Designing a minibinder against Q9YDZ1

How does a small protein grip a nonpolar patch surrounded by charge? This site on the target, the protein with UniProt accession Q9YDZ1, sets proline, alanine, leucine and isoleucine among lysines, arginines and glutamates. Covering the oily side chains is favorable, but burying their charged neighbors without partners is costly.

Target sequence: MVQGLPGEFEDYLYRVIASLYRYAERLVVVDYPSSPTRRSIDLIVSLPGSRVVLIKAIYDASLISKKEVEELSAVANSLGVSAVIIAERMGREDLLTGVVYDRYGVNMVNLETFENFVSGREEVYVTRYKDIYTVSISSEKLREKRLEKGLSLGHLAYMLKTSRKSIYEYERGVMSPSVEKAEKLVDILGEEILEPIDILTSPRKPVSKRDFDKPEEALVGEKLLELGFKVSHAKRTVVDLVAGRSGEEGVGSRIMIVVKRSREGRERMMSRIMKGVKMGSILSSSLYAVVNREEKSLIKDIDYTKTIVKDVREFINDVSRGRVEENEE

Starting binder, 95 residues: SPEELREAIERFYEAIRIVLEAFELEEQGRLEEAMEKYREAVRILEEVLKELEKVLPRIDSEEERKAVERVIEFLREAIELWLEFVEELEKQLGE

Predicted complex (target, then binder):
Amino acid sequence: MVQGLPGEFEDYLYRVIASLYRYAERLVVVDYPSSPTRRSIDLIVSLPGSRVVLIKAIYDASLISKKEVEELSAVANSLGVSAVIIAERMGREDLLTGVVYDRYGVNMVNLETFENFVSGREEVYVTRYKDIYTVSISSEKLREKRLEKGLSLGHLAYMLKTSRKSIYEYERGVMSPSVEKAEKLVDILGEEILEPIDILTSPRKPVSKRDFDKPEEALVGEKLLELGFKVSHAKRTVVDLVAGRSGEEGVGSRIMIVVKRSREGRERMMSRIMKGVKMGSILSSSLYAVVNREEKSLIKDIDYTKTIVKDVREFINDVSRGRVEENEE
Amino acid sequence: SPEELREAIERFYEAIRIVLEAFELEEQGRLEEAMEKYREAVRILEEVLKELEKVLPRIDSEEERKAVERVIEFLREAIELWLEFVEELEKQLGE
Repeated sequence: MVQGLPGEFEDYLYRVIASLYRYAERLVVVDYPSSPTRRSIDLIVSLPGSRVVLIKAIYDASLISKKEVEELSAVANSLGVSAVIIAERMGREDLLTGVVYDRYGVNMVNLETFENFVSGREEVYVTRYKDIYTVSISSEKLREKRLEKGLSLGHLAYMLKTSRKSIYEYERGVMSPSVEKAEKLVDILGEEILEPIDILTSPRKPVSKRDFDKPEEALVGEKLLELGFKVSHAKRTVVDLVAGRSGEEGVGSRIMIVVKRSREGRERMMSRIMKGVKMGSILSSSLYAVVNREEKSLIKDIDYTKTIVKDVREFINDVSRGRVEENEE
Repeated sequence: SPEELREAIERFYEAIRIVLEAFELEEQGRLEEAMEKYREAVRILEEVLKELEKVLPRIDSEEERKAVERVIEFLREAIELWLEFVEELEKQLGE
């Protein structure tokens, strides 16, 4: 038995890694910051079909704050990838297998549910929202099967012991039935009305306020926003900024940026760069290290084929080239 | 004081847009115009700094005082950085 929260987190993280190793095409551990309760991302996995997923893995999800989850969500949204929380409980309540939970707008499932989903062994149909378990149904197939059976809204409502309005709302997709109601619907209309939940969708979250730690970050971030990138500041992972922009072929480009901090020594900066390279490789993302001109000598021992070292002016010029070329007369 | 911080942030981003304009002028070889834009941005931040420094002694909350102090330090760093841009352009023009 490991004492304290850090040991418990490491044991669970290893369980998640060991489980996912069979299914992931690639897996990168993100171990920065070193404290598990302070970092927003623990794992990045590439699943078959080129699906990249950012994972927060924590045994008890009540121990993560809104700040960590909001950063996870924002980073995933900016990069155009999925995010999920893998946990076994929320406070005193164990997470049920086959149920999708919500934690600040991010899908949360237990490990068995995630395994069953990615392996193709089982689909997921049930969501827990507040105190209610609901079942995902296809509004279109519900209406189609009801009409095939010759049932009016009123007849079906009577059979379910619910209101005509509820059936109407199910068919319009604005309401999902409880588990009890869904079981009756399946008995009457067949399993075809069930709609699997894709737990790996991109989180939908408004971009948080521009809360940059350094003036260089603000210039970089605002320029990327001007160029049409989605941009997020990150405080709880390896990189300081992430940016993504859709292209005609899908995700057009991803940029990850490490900005040298005022009091950061060479060793810490180099460590973040090395970890950022690993993160970037699985995300197919360029990694920039932004330093001032006088500080470039602090990072001379890096692999320049994997990291682009620029000052702010040089960075801005690099990313602006496409915009300047697009404005040719 | 939260109102003063919000206004300071808004003015900072106004100045940021001016600096981004200066970068574009610099790319076009219009170095004197770029230098004037950098100086305009610095003046905006210097005005914001003066206002925040007047407010700082009147803040009772330690948490709020630390927040204002962080913004002051951030603005000083921005001014220093933008003046470095001006200095570099002055060297280019002197050649």

Nothing here is measured in a laboratory; structures and outcomes alike are computed. The binder meets the target with helices 1 and 3. Each variant edits the incumbent, the best binder so far, which stays in place unless the variant improves on it.

Variant 1 is F12I/F23Y/W82Y/F85W. On helix 1, F12 rests on target A218, and F23 on target L219, V312, R313 and I316. On helix 3, W82 grazes target L219, while F85 meets target L219 and R313. Do these edits make the modelled binder stickier?

Result: Yes, it is predicted to be stickier and becomes the incumbent. I12 makes no lasting contact. Y23 lies against target R313 and I316 and hydrogen-bonds to N317, Y82 settles onto target L219, and W85 keeps its predecessor's partners. Binder R17 gains a salt bridge to target E222, while binder E24 loses one to target K223. Repacking around target L219 may help, but no edit can be credited alone.

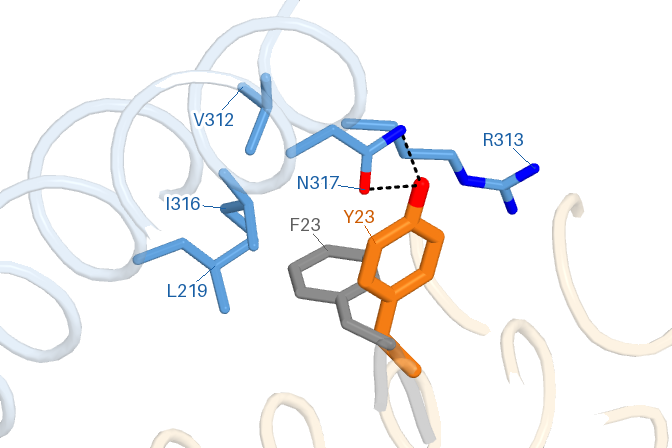
F23Y, with the old side chain gray, the new one orange, and target L219, V312, R313, I316 and N317 blue. Throughout, dashed lines are the polar contacts of just the one model drawn; the description keeps to bonds found in a majority of the models.

Variant 2 is I12L/Y23W/W85F. I12 is free of the target, Y23 holds target R313, I316 and N317, and W85 covers target L219 and R313. Which way does predicted affinity shift?

Result: Downward; predicted affinity drops sharply. L12 remains unengaged, and F85 touches only target L219. W23 meets target V312, R313 and I316 without the hydrogen bond, and binder R17 loses its salt bridge. Tryptophan may be too bulky at position 23, though the accompanying edits cloud that inference.

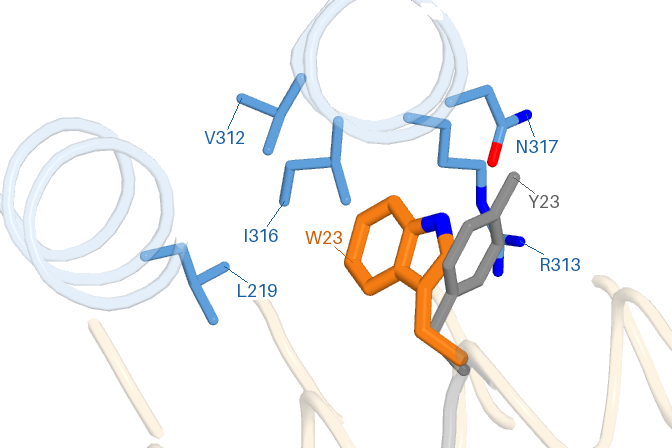
Y23W beside target V312, R313, I316 and N317.

Variant 3 is E26W/E27T/W85Q. On helix 1, E26 brushes target R313, and E27 just reaches target N317 and R321. W85 lies on target L219 and R313. Could these edits boost predicted binding?

Result: No, binding is expected to weaken greatly. The binder can no longer be placed reliably, so its new contacts are unknown. Removing two acids near target arginines and making an aromatic contact polar plausibly costs both charge attraction and nonpolar burial.

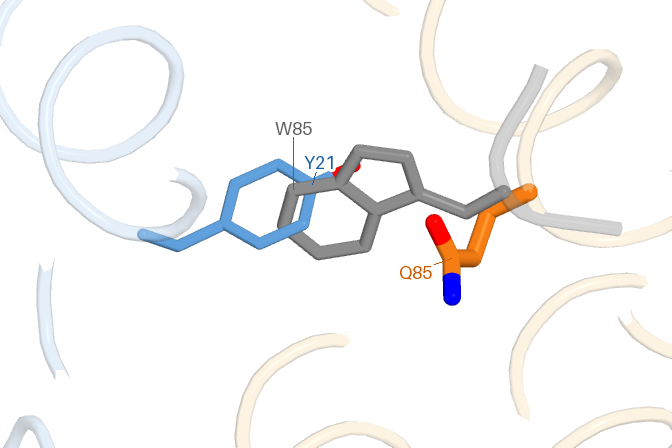
W85Q, with the earlier binder overlaid on the variant's pose and target Y21 drawn.

Variant 4 is L20I/Y23F/V71I/W85F. L20, on helix 1, touches target L219, E222 and K223, while V71, on helix 3, has no regular partner. Y23 meets target R313, I316 and N317, and W85 meets target L219 and R313. Is this binder computed to be stickier?

Result: Yes, it is predicted to hold more tightly, and all four edits carry forward. I20 keeps target E222 and K223, F23 covers target L219, R313 and I316, F85 moves to target V312, and I71 stays unengaged. Binder E24 regains its salt bridge, and binder E27 now hydrogen-bonds to target N317. Helix 1 may sit better overall, although the responsible edit is unclear.

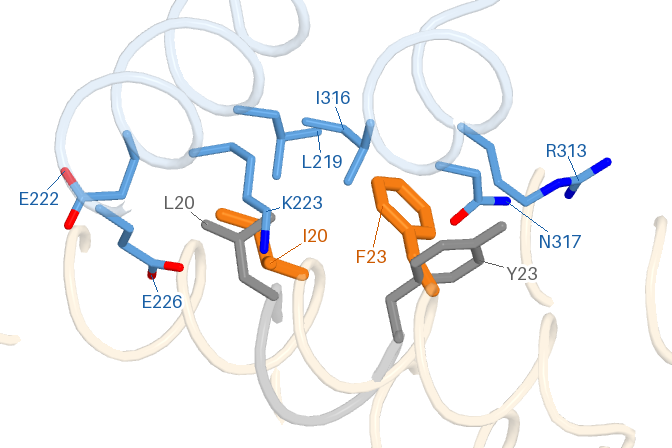
Y23F/L20I among target L219, E222, K223, R313, I316 and N317.

Variant 5 is E10R/I20L/I71L. E10, on helix 1, and I71 lack persistent contacts, while I20 touches target E222 and K223. In which direction does modelled affinity move?

Result: Neither; predicted affinity is about unchanged. L20 adds target L219, but binder F23 loses it, and R10 and L71 find no partner. The gains and losses may cancel.

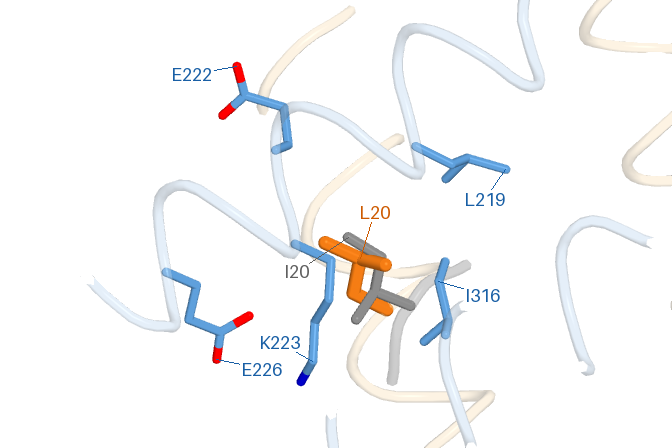
I20L near target L219, E222, K223 and I316.

Variant 6 is K66E/A67Y, at two helix 3 residues with no stable hold on the target. Could the pair strengthen predicted binding?

Result: No, binding is expected to stay level. E66 remains unengaged, while Y67 leans on target K209 and hydrogen-bonds to the backbone of target R210. Binder E24 loses its salt bridge, perhaps offsetting this new reach into the loop.

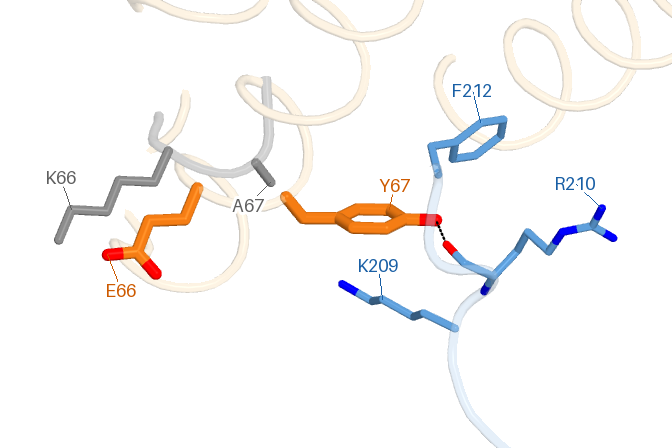
A67Y/K66E with target K209, R210 and F212.

Variant 7 is I9F/I20M/I71V. Neither I9, on helix 1, nor I71 engages the target consistently, and I20 meets target E222 and K223. Does the modelled binder become stickier?

Result: No, it is predicted to be about equally sticky. F9 and V71 gain no partners. The flexible M20 spans target L219, E222, K223 and E226, but binder R17 loses its salt bridge. Position 20 seems to accept several aliphatic shapes.

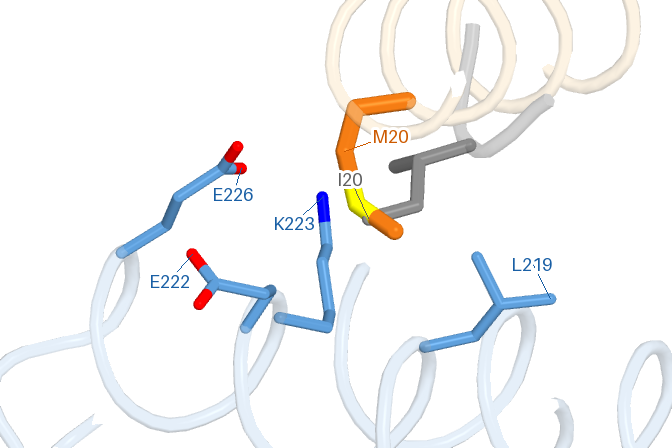
I20M alongside target L219, E222, K223 and E226.

Variant 8 is Y13W/I20L/K66E. Y13, on helix 1, rests against target R210 and F212, I20 against target E222 and K223, and K66 has no regular partner. Does predicted affinity rise or fall?

Result: Neither; computed affinity hardly moves. W13 adds target D211 and E222, L20 adds target L219 and I316, and E66 adds nothing. Binder I16 slips off target A218. The contacts do not explain why broader coverage brings no gain.

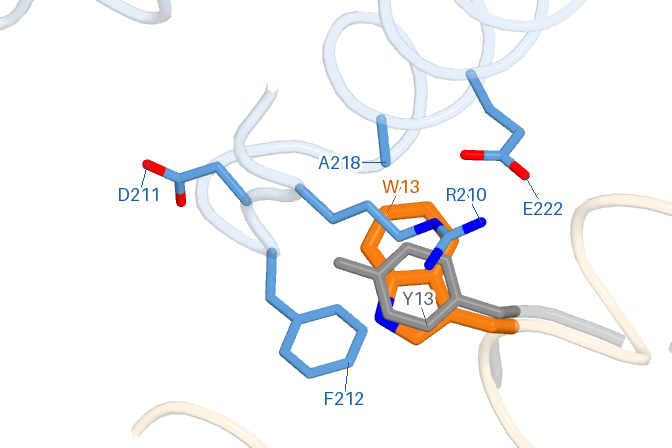
Y13W beside target R210, D211, F212 and E222.

Variant 9 is I20L/E21R/A67Y. I20 touches target E222 and K223, while its neighbor E21 and helix 3's A67 make no lasting contact. Could this combination boost predicted binding?

Result: Yes, binding is expected to strengthen slightly, giving a new incumbent. L20 adds target L219 and I316, Y67 engages target K209 and the R210 backbone, and binder I71 reaches target F212. R21 has no consistent partner, but may suit the nearby target acids better than glutamate does. I20L and A67Y each appear in level variants, so the gain could reflect E21R or the combination.

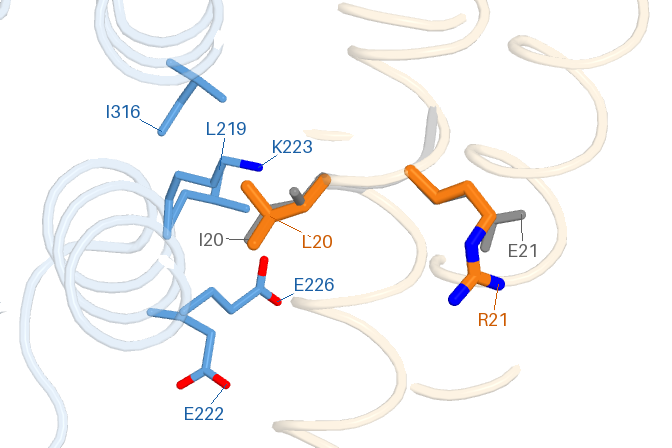
I20L/E21R with target L219, E222, K223, E226 and I316.

Variant 10 is R6E/L20I/F74Y. R6, on helix 1, is unengaged, and L20 touches target L219, E222, K223 and I316. F74, on helix 3, nestles against target F212, D213, K214, P215 and A218. Is the modelled binder stickier after these edits?

Result: No, its predicted grip is about the same. E6 has no partner, I20 gives up target L219 and I316, and Y74 loses only target D213. Tyrosine probably preserves most of the ring's packing.

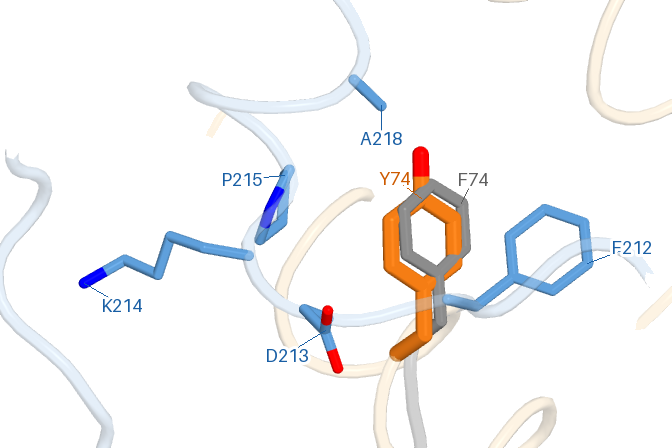
F74Y among target F212, D213, K214, P215 and A218.

Variant 11 is Y13W/E26D/F74H. Y13 meets target R210 and F212, E26 lies along target R313 in a salt bridge, and F74 covers target F212 through P215 plus A218. Which way does computed affinity go?

Result: Downward; affinity is predicted to drop. W13 adds target D211 and E222, while the shorter D26 keeps its bridge but loses its packing. H74 hydrogen-bonds to the target F212 backbone yet covers only F212 and P215, and binder Y67 releases the loop. Since Y13W is tolerated in variant 8, the smaller, more polar ring at 74 is a reasonable suspect, though E26D may contribute.

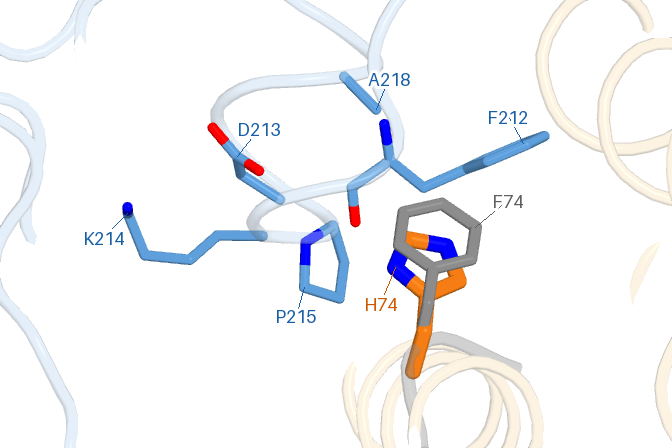
F74H with target F212, D213, K214, P215 and A218.

Variant 12 is I71V/F74Y. I71 touches target F212, and F74 spans target F212 through P215 plus A218. Could these edits tighten predicted binding?

Result: No, binding is expected to remain level. V71 still reaches target F212, and Y74 again gives up only target D213. Both edits seem conservative enough to maintain the fit.

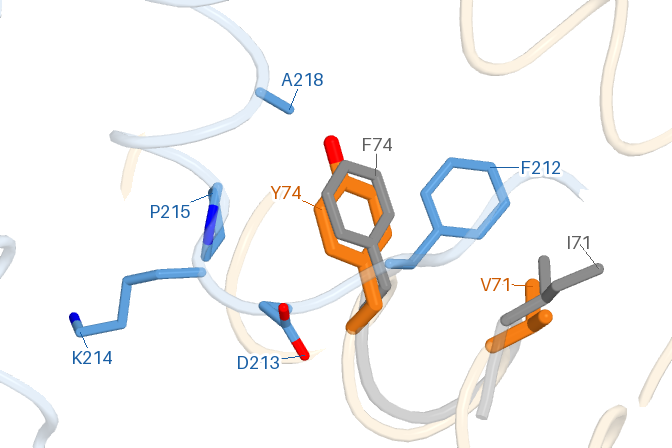
F74Y/I71V beside target F212, K214, P215 and A218.

Variant 13 is I9M/Y67A/I71V. I9 and I71 both touch target F212 in the incumbent, and Y67 holds target K209 and R210. Do these edits make the modelled binder stickier?

Result: No, it is predicted to be about equally sticky. All three positions lose their contacts, suggesting that these are dispensable. Binder Y13 gains a hydrogen bond to the target R210 backbone, which may compensate.

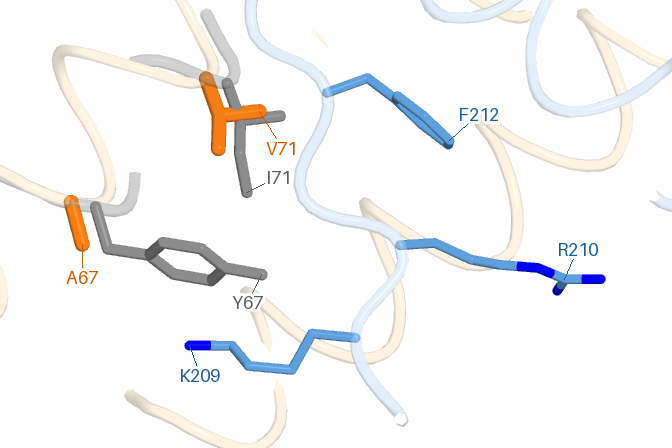
Y67A/I71V with target K209, R210 and F212.

Variant 14 is R6E/L20I. R6 has no regular partner, and L20 meets target L219, E222, K223 and I316. In which direction does predicted affinity shift?

Result: Neither; modelled affinity is about unchanged. E6 stays unengaged, and I20 retains only target E222 and K223. A new salt bridge from binder R21 to target E226 may balance the lost packing.

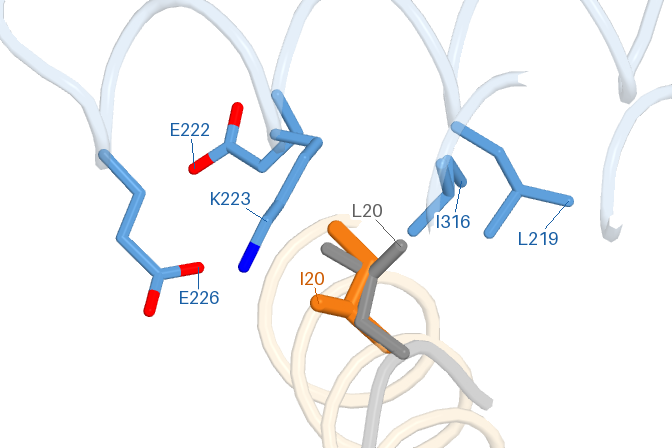
L20I near target L219, E222, K223, E226 and I316.

The best design is variant 9, which differs from the start by F12I/E21R/A67Y/V71I/W82Y. It is predicted to bind far better than the starting binder, with a confidently modelled interface.

Final sequence: SPEELREAIERIYEAIRIVLRAFELEEQGRLEEAMEKYREAVRILEEVLKELEKVLPRIDSEEERKYVERIIEFLREAIELYLEFVEELEKQLGE

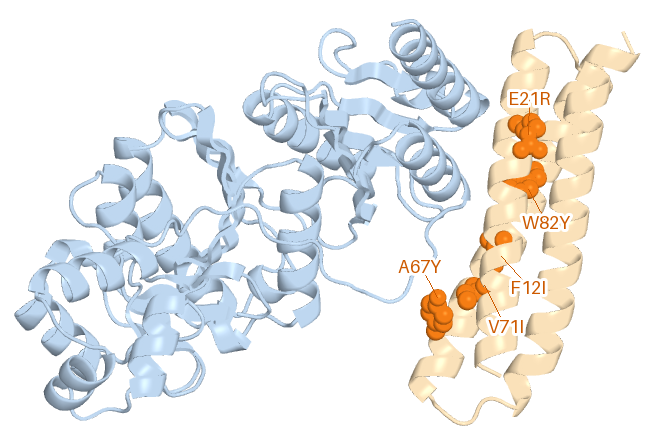
The final complex, with the target pale blue, the binder pale orange, and side chains that differ from the start as orange spheres.

The predictions favor a nonpolar center over target P215, A218, L219 and I316. On the binder, that means aliphatic I16, V19 and L81, leucine or a similar side chain at 20, phenylalanine at 23 and 85, and phenylalanine or tyrosine at 74. An aromatic residue at 13 covers target R210 and F212, while further loop contacts from 9, 67 and 71 appear optional.

Around that center, the favored design pairs charges: binder R17 with target E222, binder E24 with target K223, and binder E26, E27 and E88 with the target arginines R293, R313 and R321 between them. The predictions argue against tryptophan at 23, glutamine at 85 combined with loss of the acids at 26 and 27, and histidine at 74 combined with a shortened acid at 26, although each warning comes from a variant with several edits.